# Substitutions in a minibinder against a Methanobacteriales DNA-binding protein

The target was a DNA-binding protein from Methanobacteriales.

Target sequence: MEDNAVILDYLPLGYVNEDMSTFKRKPIAQAIGIENFTLLELIPKEGLDLEIHENVFIGKDKEQRDKIGRVKGKFEFEKLTATSRVELDYVIREIIESNSTKFIKFFNESGSINTRIHQLELLPGIGKKHMLAILEAREKQPFESFEDIKERVPLLKDPVSILVQRVKIELDNTTVRRGKNKYTLFTYIQKEGQDQNKRRNRPQKRNNNGRNNRRN

Starting binder: NALHFTPAEARHFIRELRERYADSQQLLRDFQQAAADGQDNAATQISIRHHQRDLRIPRRQIRYLQALL

Here is the predicted structure of the unmutated complex.
């Protein structure tokens, strides 16, 4: 569930070619949620304008929503406008940098998914050699910042860019869901046509050490 | 990295952004004329302001995508 989102694009006359009638078109925004990177269509309150990169509150308490009248729902990656696609990397980077403690915690506390795959290996370009270097460094002292990671694990050239790319892999539903791409680290993706019973089976527990902020 | 735009994607989005720019030019002229003709209401003013802003955004984004080609 997302309480806050960042605007990727705002279309005061809705999507192009949607109903043919300009005066019947409704404004719509494309946004990305700060907690789980959920792609959301938002409808602003009447008479209000939205700007790209603006943070908006969309939580359950509708009286606290000052700019958004309705959360229309999730939408798929392919529906992103050209504007949204161009802004996506920058907005995801801003979200990661503004919430860096969460992602530094991932580097410090990530663990194995099974006997073959570690969560760190889900990051693009991170294989066994990189994973072992990260594990050795964090065992000596937990990472304190992205700069600390870069300094103590020189094999990682840009940890923030790696995180941005992983988020995009998870959002892109044209990605084949095999091997490493069937897992999620930072997004919440509901399996198509099926309920997620492993979530109902966990009291709060645990993924490799922190069940509360994972999706596996 | 492999998660940036491919050249085909960049060309496709440049086309979409150029269309958006041209549409915004025409809509801005239409709404400005409607306001001048006495149809000055909240929806007209919102549309004028938005399309004025919208003329700038596609140019920046097109330049960024062209640099990837």
């Amino acid at each position: 569930m997302e309480d806050n989102a960042v605007i990727l694009d705002y279309l005061p006359l809705g999507y192009v070619n949607e109903d043919m009638s300009t005066f019947k078109r409704k404004p719509i925004a494309q946004a990305i949620g700060i907690e789980n990177f959920t792609l959301l269509e938002l409808i602003p309150k009447e008479g209000l304008d939205l700007e790209i990169h603006e943070n908006v509150f969309i939580g359950k308490d509708k009286e606290q929503r000052d700019k958004i009248g309705r959360v229309k729902g999730k939408f798929e990656f392919e529906k992103l406008t050209a504007t949204s696609r161009v802004e996506l990397d920058y907005v995801i980077r801003e979200i990661i940098e503004s919430n860096s403690t969460k992602f530094i915690k991932f580097f410090n506390e990530s663990g194995s998914i099974n006997t073959r795959i570690h969560q760190l290996e889900l990051l693009p370009g991170i294989g066994k050699k990189h994973m072992l270097a990260i594990l050795e460094a964090r065992e000596k002292q937990p990472f304190e910042s992205f700069e600390d990671i870069k300094e103590r694990v020189p094999l990682l050239k840009d940890p923030v860019s790696i995180l941005v790319q992983r988020v995009k892999i998870e959002l892109d539903n044209t990605t084949v869901r095999r091997g490493k791409n069937k897992y999620t680290l930072f997004t919440y993706i509901q399996k198509e046509g099926q309920d997620q019973n492993k979530r109902r089976n966990r009291p709060q527990k645990r993924n490799n050490n922190g069940r509360n902020n994972r999706r596996n | 990295n492999a998660l940036h735009f491919t050249p085909a994607e960049a060309r496709h989005f440049i086309r979409e952004l150029r269309e958006r720019y041209a549409d915004s030019q025409q809509l801005l002229r239409d709404f400005q004329q409607a306001a001048a003709d006495g149809q000055d209401n909240a929806a007209t003013q919102i549309s004028i302001r938005h399309h004025q802003r919208d003329l700038r955004i596609p140019r920046r984004q097109i330049r960024y995508l062209q640099a990837l080609l």

Every structure and binding outcome here was predicted by computer, and none was measured.

## p.Glu9Tyr

Let's begin in the binder's first helix, where tyrosine replaced Glu9, a salt-bridge partner of target Arg85. The candidate was a poorer predicted binder, so the starting design stayed. It could not be placed reliably, but losing the negative charge beside that arginine was a likely cost.

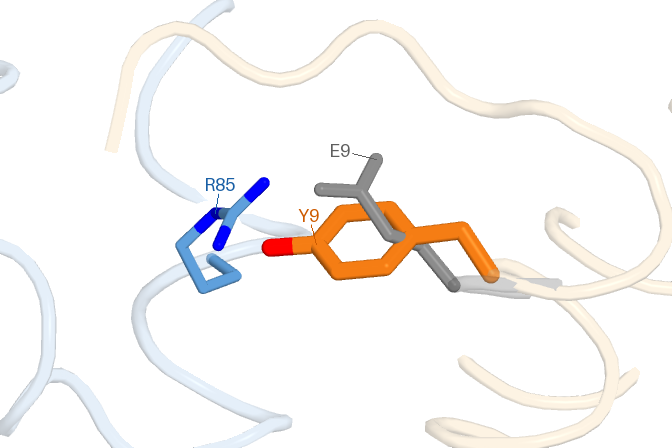
Here is p.Glu9Tyr near target Arg85, with the old side chain gray, the new one orange and the target blue. The close-ups each come from a single predicted structure, whose polar contacts are dashed; a bond that most other predictions lack is treated as absent in the text.

## p.Ile46Arg

In the second helix, binder Ile46, which rested against target Gly47, became arginine. This came out ahead in the prediction and became the best design so far. Arg46 packed against target Asp49, and a positive side chain plausibly suited that acidic loop.

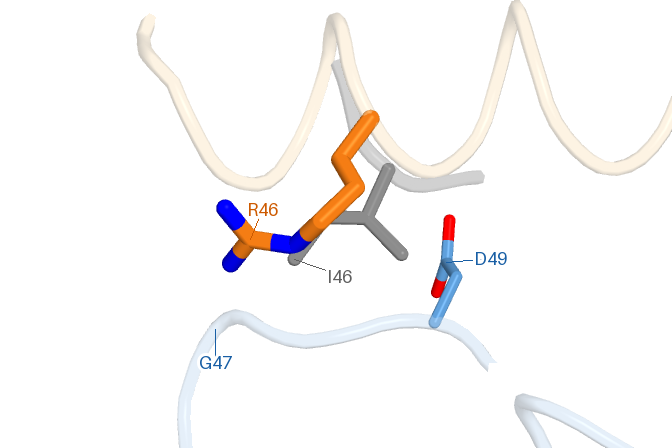
The p.Ile46Arg substitution appears with target Gly47 and Asp49.

## p.Ala2Tyr/p.Arg20Asp

This candidate changed binder Ala2, which grazed target Arg93, and binder Arg20, which formed a salt bridge with target Asp9 and hydrogen bonds to Thr83 and the Tyr10 backbone. The predicted loss was large, and both were dropped. No dependable pose emerged. Aspartate facing Asp9 could have turned attraction into repulsion, although the two substitutions were not tested separately.

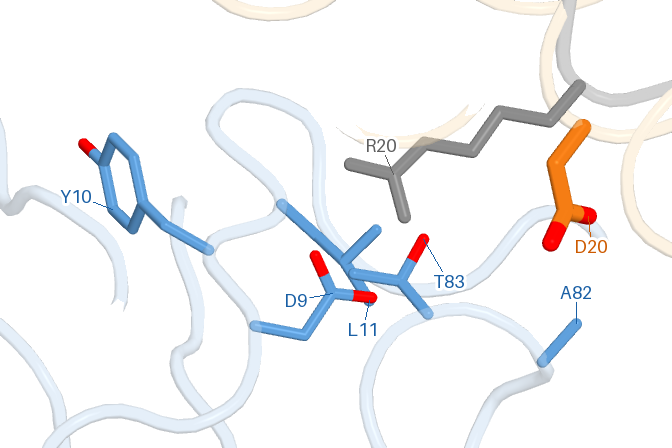
Target Asp9, Tyr10, Leu11, Ala82 and Thr83 are drawn around p.Arg20Asp.

## p.Phe13Thr

Next, threonine replaced binder Phe13, whose ring lay on target Ala82 and Arg85. Predicted binding was essentially unchanged, and phenylalanine stayed. Thr13 still touched Ala82, suggesting that this first-helix position could manage without a large ring.

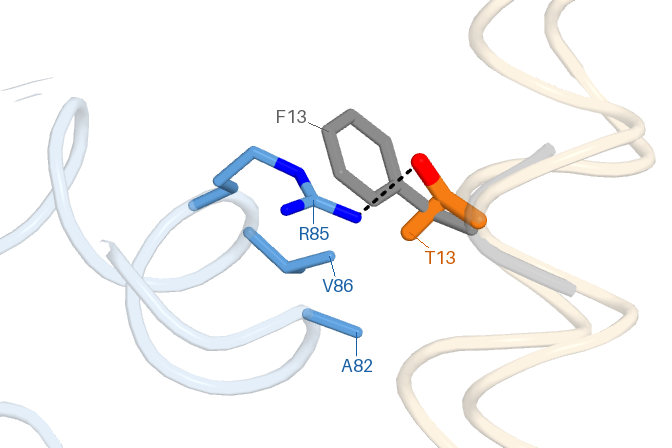
This view shows p.Phe13Thr with target Ala82, Arg85 and Val86.

## p.His4Tyr/p.Gln61Leu

Here tyrosine replaced binder His4, which brushed target Asp89 and Lys168, and leucine replaced binder Gln61. That glutamine packed against target Thr83 and Val86 and hydrogen-bonded to Glu87 and to both the backbone and side chain of Thr83. The pair was expected to reduce affinity and was set aside. The pose was uncertain. Leucine's side chain cannot make those hydrogen bonds, though the tyrosine may also have mattered.

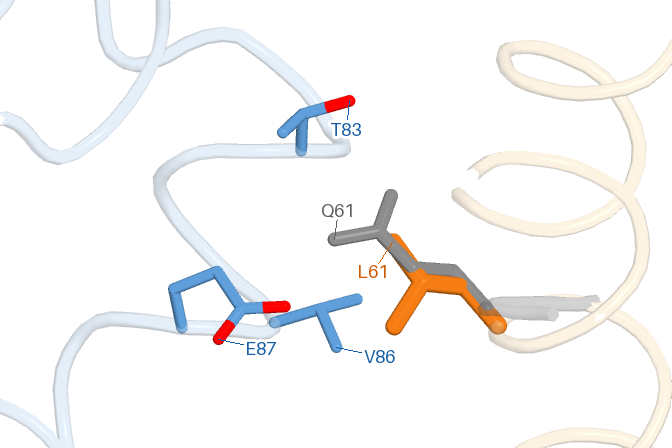
The p.Gln61Leu substitution is shown beside target Thr83, Val86 and Glu87.

## p.Phe5Tyr

What about adding just a hydroxyl? Phe5, in the binder's opening loop, leaned on target Arg85 and Val86. With tyrosine there, the candidate was predicted to bind more weakly, so Phe5 remained. Tyr5 hydrogen-bonded to the Arg85 backbone but gave up the packing, apparently a poor exchange.

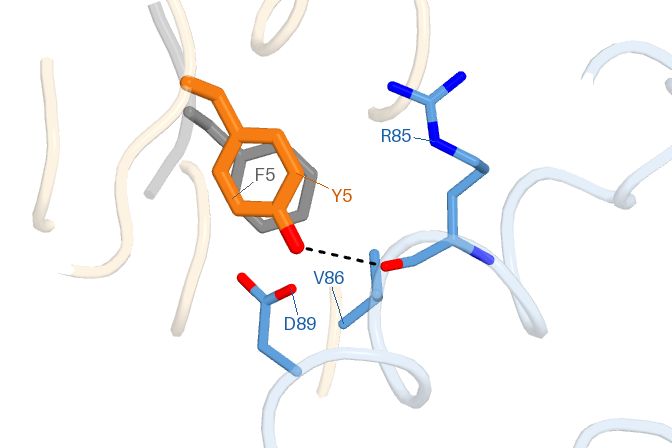
Target Arg85, Val86 and Asp89 accompany p.Phe5Tyr.

## p.Leu65Tyr

Near the end of the second helix, tyrosine replaced binder Leu65, which sat against target Val86. This candidate fell far behind the best design so far in the prediction. Its contacts could not be trusted, but the ring may have been too bulky for a space that suited leucine.

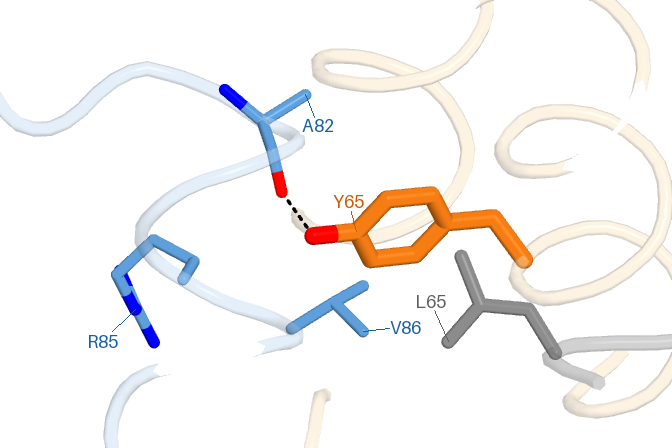
Here p.Leu65Tyr is drawn with target Ala82, Arg85 and Val86.

## p.Leu65Thr

The same binder leucine, still against target Val86, was then exchanged for the smaller, polar threonine. The result was a much poorer predicted binder with no reliable placement, and Leu65 was retained. Taken with the tyrosine result, this suggested a need for a nonpolar side chain of about leucine's size and shape.

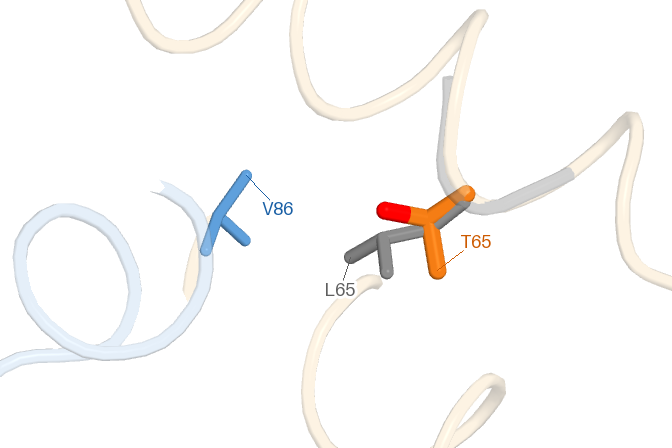
The p.Leu65Thr substitution appears beside target Val86.

## p.His12Arg

Binder His12, in the first helix, had no stable target contact when arginine replaced it. The substitution was expected to enhance affinity and was carried forward. Curiously, Arg12 sat near target Arg85, another positive charge, while binder Tyr64 gained packing against target Tyr90. That distant contact may have helped, but the local chemistry did not explain the result.

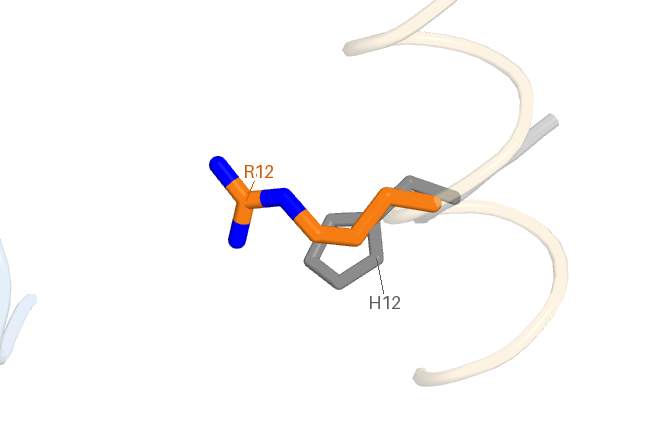
This view shows p.His12Arg, with no target residue near enough to draw.

## p.Glu16Ile

One helical turn along, isoleucine replaced binder Glu16, which lay against target Ala82. A large predicted loss followed, and glutamate stayed. No trustworthy pose was available to explain it. Perhaps the position preferred a long, flexible polar side chain to a branched hydrophobic one.

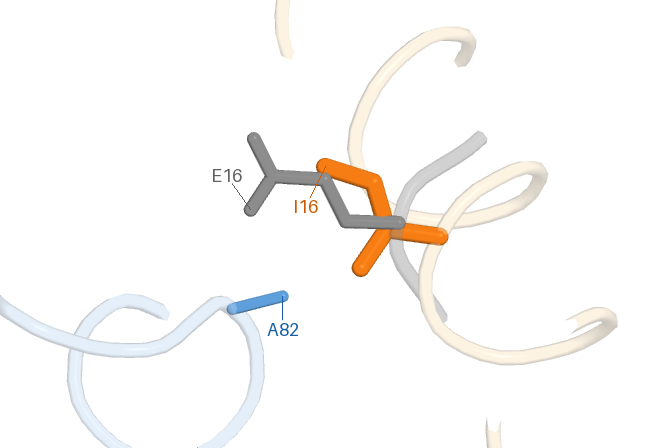
Target Ala82 is shown with p.Glu16Ile.

## p.Arg20Ile

Now back to binder Arg20, the partner of target Asp9, Tyr10 and Thr83, this time changed alone to isoleucine. The candidate was predicted to bind far more weakly and was discarded. Its placement was unresolved. Both replacements tried here removed the positive charge, which pointed to the Asp9 salt bridge as important.

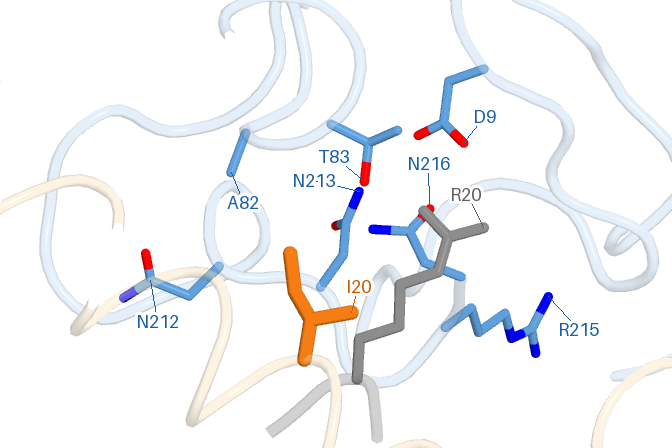
The p.Arg20Ile substitution appears with target residues including Asp9, Ala82 and Thr83.

## p.Tyr64Leu

Binder Tyr64, by then touching target Val86 and Tyr90, became leucine. This was a better predicted binder and took over as the best design so far. Leu64 kept only the Tyr90 contact, and binder Arg53 lost its salt bridge to target Asp49. Leucine may have fitted more comfortably against the target's ring, but the contacts alone did not account for the gain.

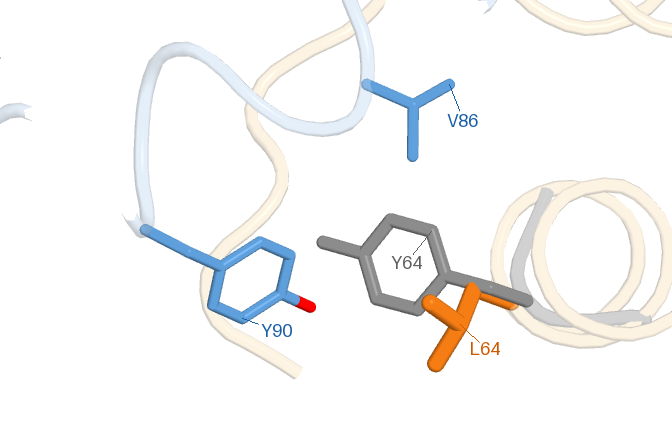
Target Val86 and Tyr90 are drawn beside p.Tyr64Leu.

## p.Phe13Arg

Arginine was next tried in place of binder Phe13, still resting on target Ala82 and Arg85. It came out far behind in the prediction and was not kept. Without a dependable pose, we can only suspect that a long, positive side chain was unwelcome directly against Arg85.

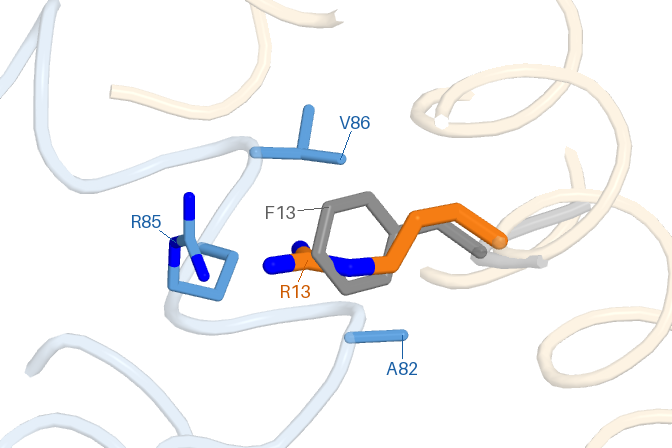
Here p.Phe13Arg is shown with target Ala82, Arg85 and Val86.

## p.Phe13Thr

Threonine then replaced that same ring over target Ala82 and Arg85, in a binder now carrying Arg12 and Leu64. This time it gave a predicted gain and was kept.

Thr13 packed against Ala82 and hydrogen-bonded to Arg85. Binder Glu16 gained a salt bridge to Arg85, and binder His4 gained backbone hydrogen bonds with target Asp89 and Lys168, while binder Arg20 lost its bond to the target's Tyr10 backbone. The smaller residue may have let the interface settle differently. Notice that the same substitution had been neutral earlier: its value apparently depended on the surrounding sequence.

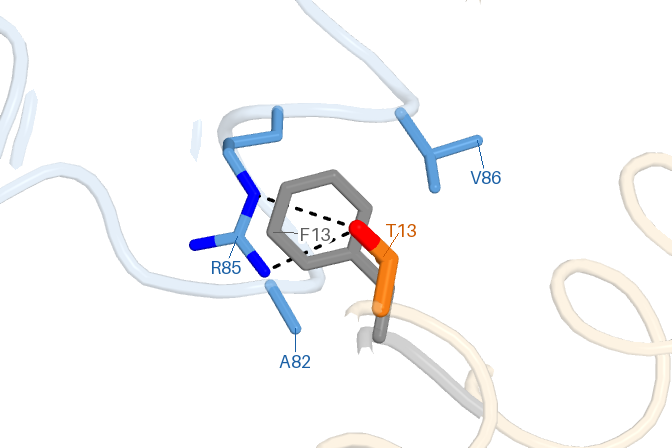
Target Ala82, Arg85 and Val86 are drawn with p.Phe13Thr.

## p.Ala2Gly/p.His51Phe

Glycine replaced binder Ala2, now skimming target Asp89, and phenylalanine replaced binder His51, which scarcely reached target Leu13. The candidate was predicted to bind more tightly, and both substitutions went forward. Phe51 packed against target Pro12 and Leu13, Gly2 remained marginal, and binder Asn1 gained a backbone hydrogen bond with target Tyr90. Covering a nonpolar patch, loosening the opening loop, or both could have been responsible.

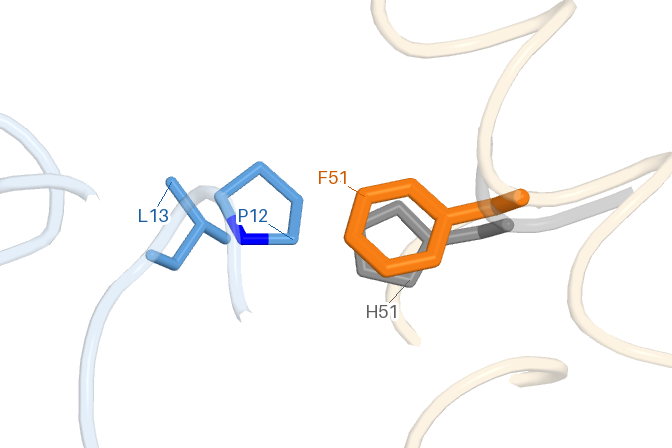
The p.His51Phe substitution is shown with target Pro12 and Leu13.

## p.Glu16Arg/p.Pro58Leu

Binder Glu16, now salt-bridged to target Arg85, became arginine, while binder Pro58, with no lasting target contact, became leucine. Together they came out ahead in the prediction and were adopted.

Arg16 hydrogen-bonded to the backbone of target Leu80 and packed against Ala82, whereas Leu58 only grazed target Thr83. Target Arg85 changed partners, gaining a salt bridge with binder Glu9 and a backbone hydrogen bond with binder His4, while losing its bond to Thr13 and its closeness to Arg12. Binder Phe31 also lost its packing against target Leu13. Better charge pairing may have helped, as may removing a proline from a helix, but neither substitution was isolated.

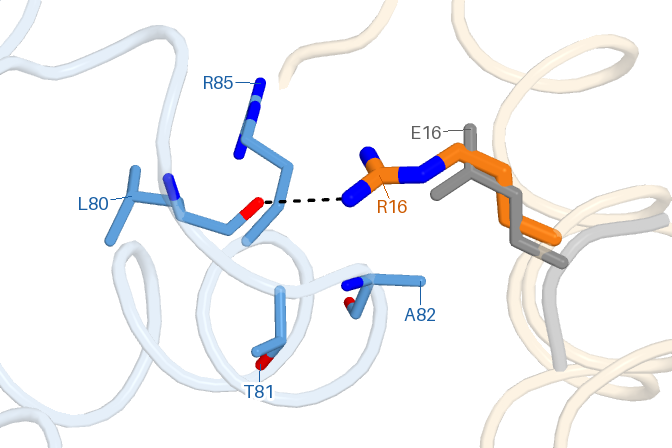
Here p.Glu16Arg appears with target Leu80, Thr81, Ala82 and Arg85.

## The substitutions together

That last candidate was the best overall and a far better predicted binder than the start. It carried p.Ala2Gly/p.His12Arg/p.Phe13Thr/p.Glu16Arg/p.Ile46Arg/p.His51Phe/p.Pro58Leu/p.Tyr64Leu, and its interface was modelled with confidence.

Final binder: NGLHFTPAEARRTIRRLRERYADSQQLLRDFQQAAADGQDNAATQRSIRHFQRDLRILRRQIRLLQALL

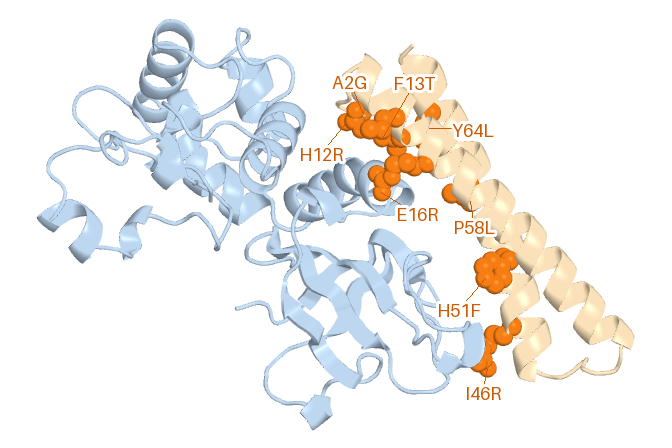
The final complex is shown with the target pale blue, the binder pale orange and the substituted side chains as orange spheres.

So what did this target want? The predictions favored nonpolar side chains of suitable size on its hydrophobic patches: binder Phe5 and Leu65 on target Val86, Leu64 on target Tyr90, and Leu27 and Phe51 on target Leu13.

They also favored complementary charges, with binder Arg20 facing target Asp9, Arg46 facing Asp49, and Glu9 facing Arg85. Hydrogen bonds completed the interface, from binder Gln61 to target Thr83 and Glu87, and from the binder's opening loop, especially His4. Near target Ala82, the preferred binder had a small threonine at position 13 and a long, polar residue at 16.

The changes to avoid in the binder, by these predictions, were removing the charge at 9 or 20, adding a hydroxyl to Phe5, placing arginine at 13 or isoleucine at 16, and trading Leu65 for something bulkier or smaller and polar. Keeping Gln61 also looked prudent, although that evidence came only from a paired substitution.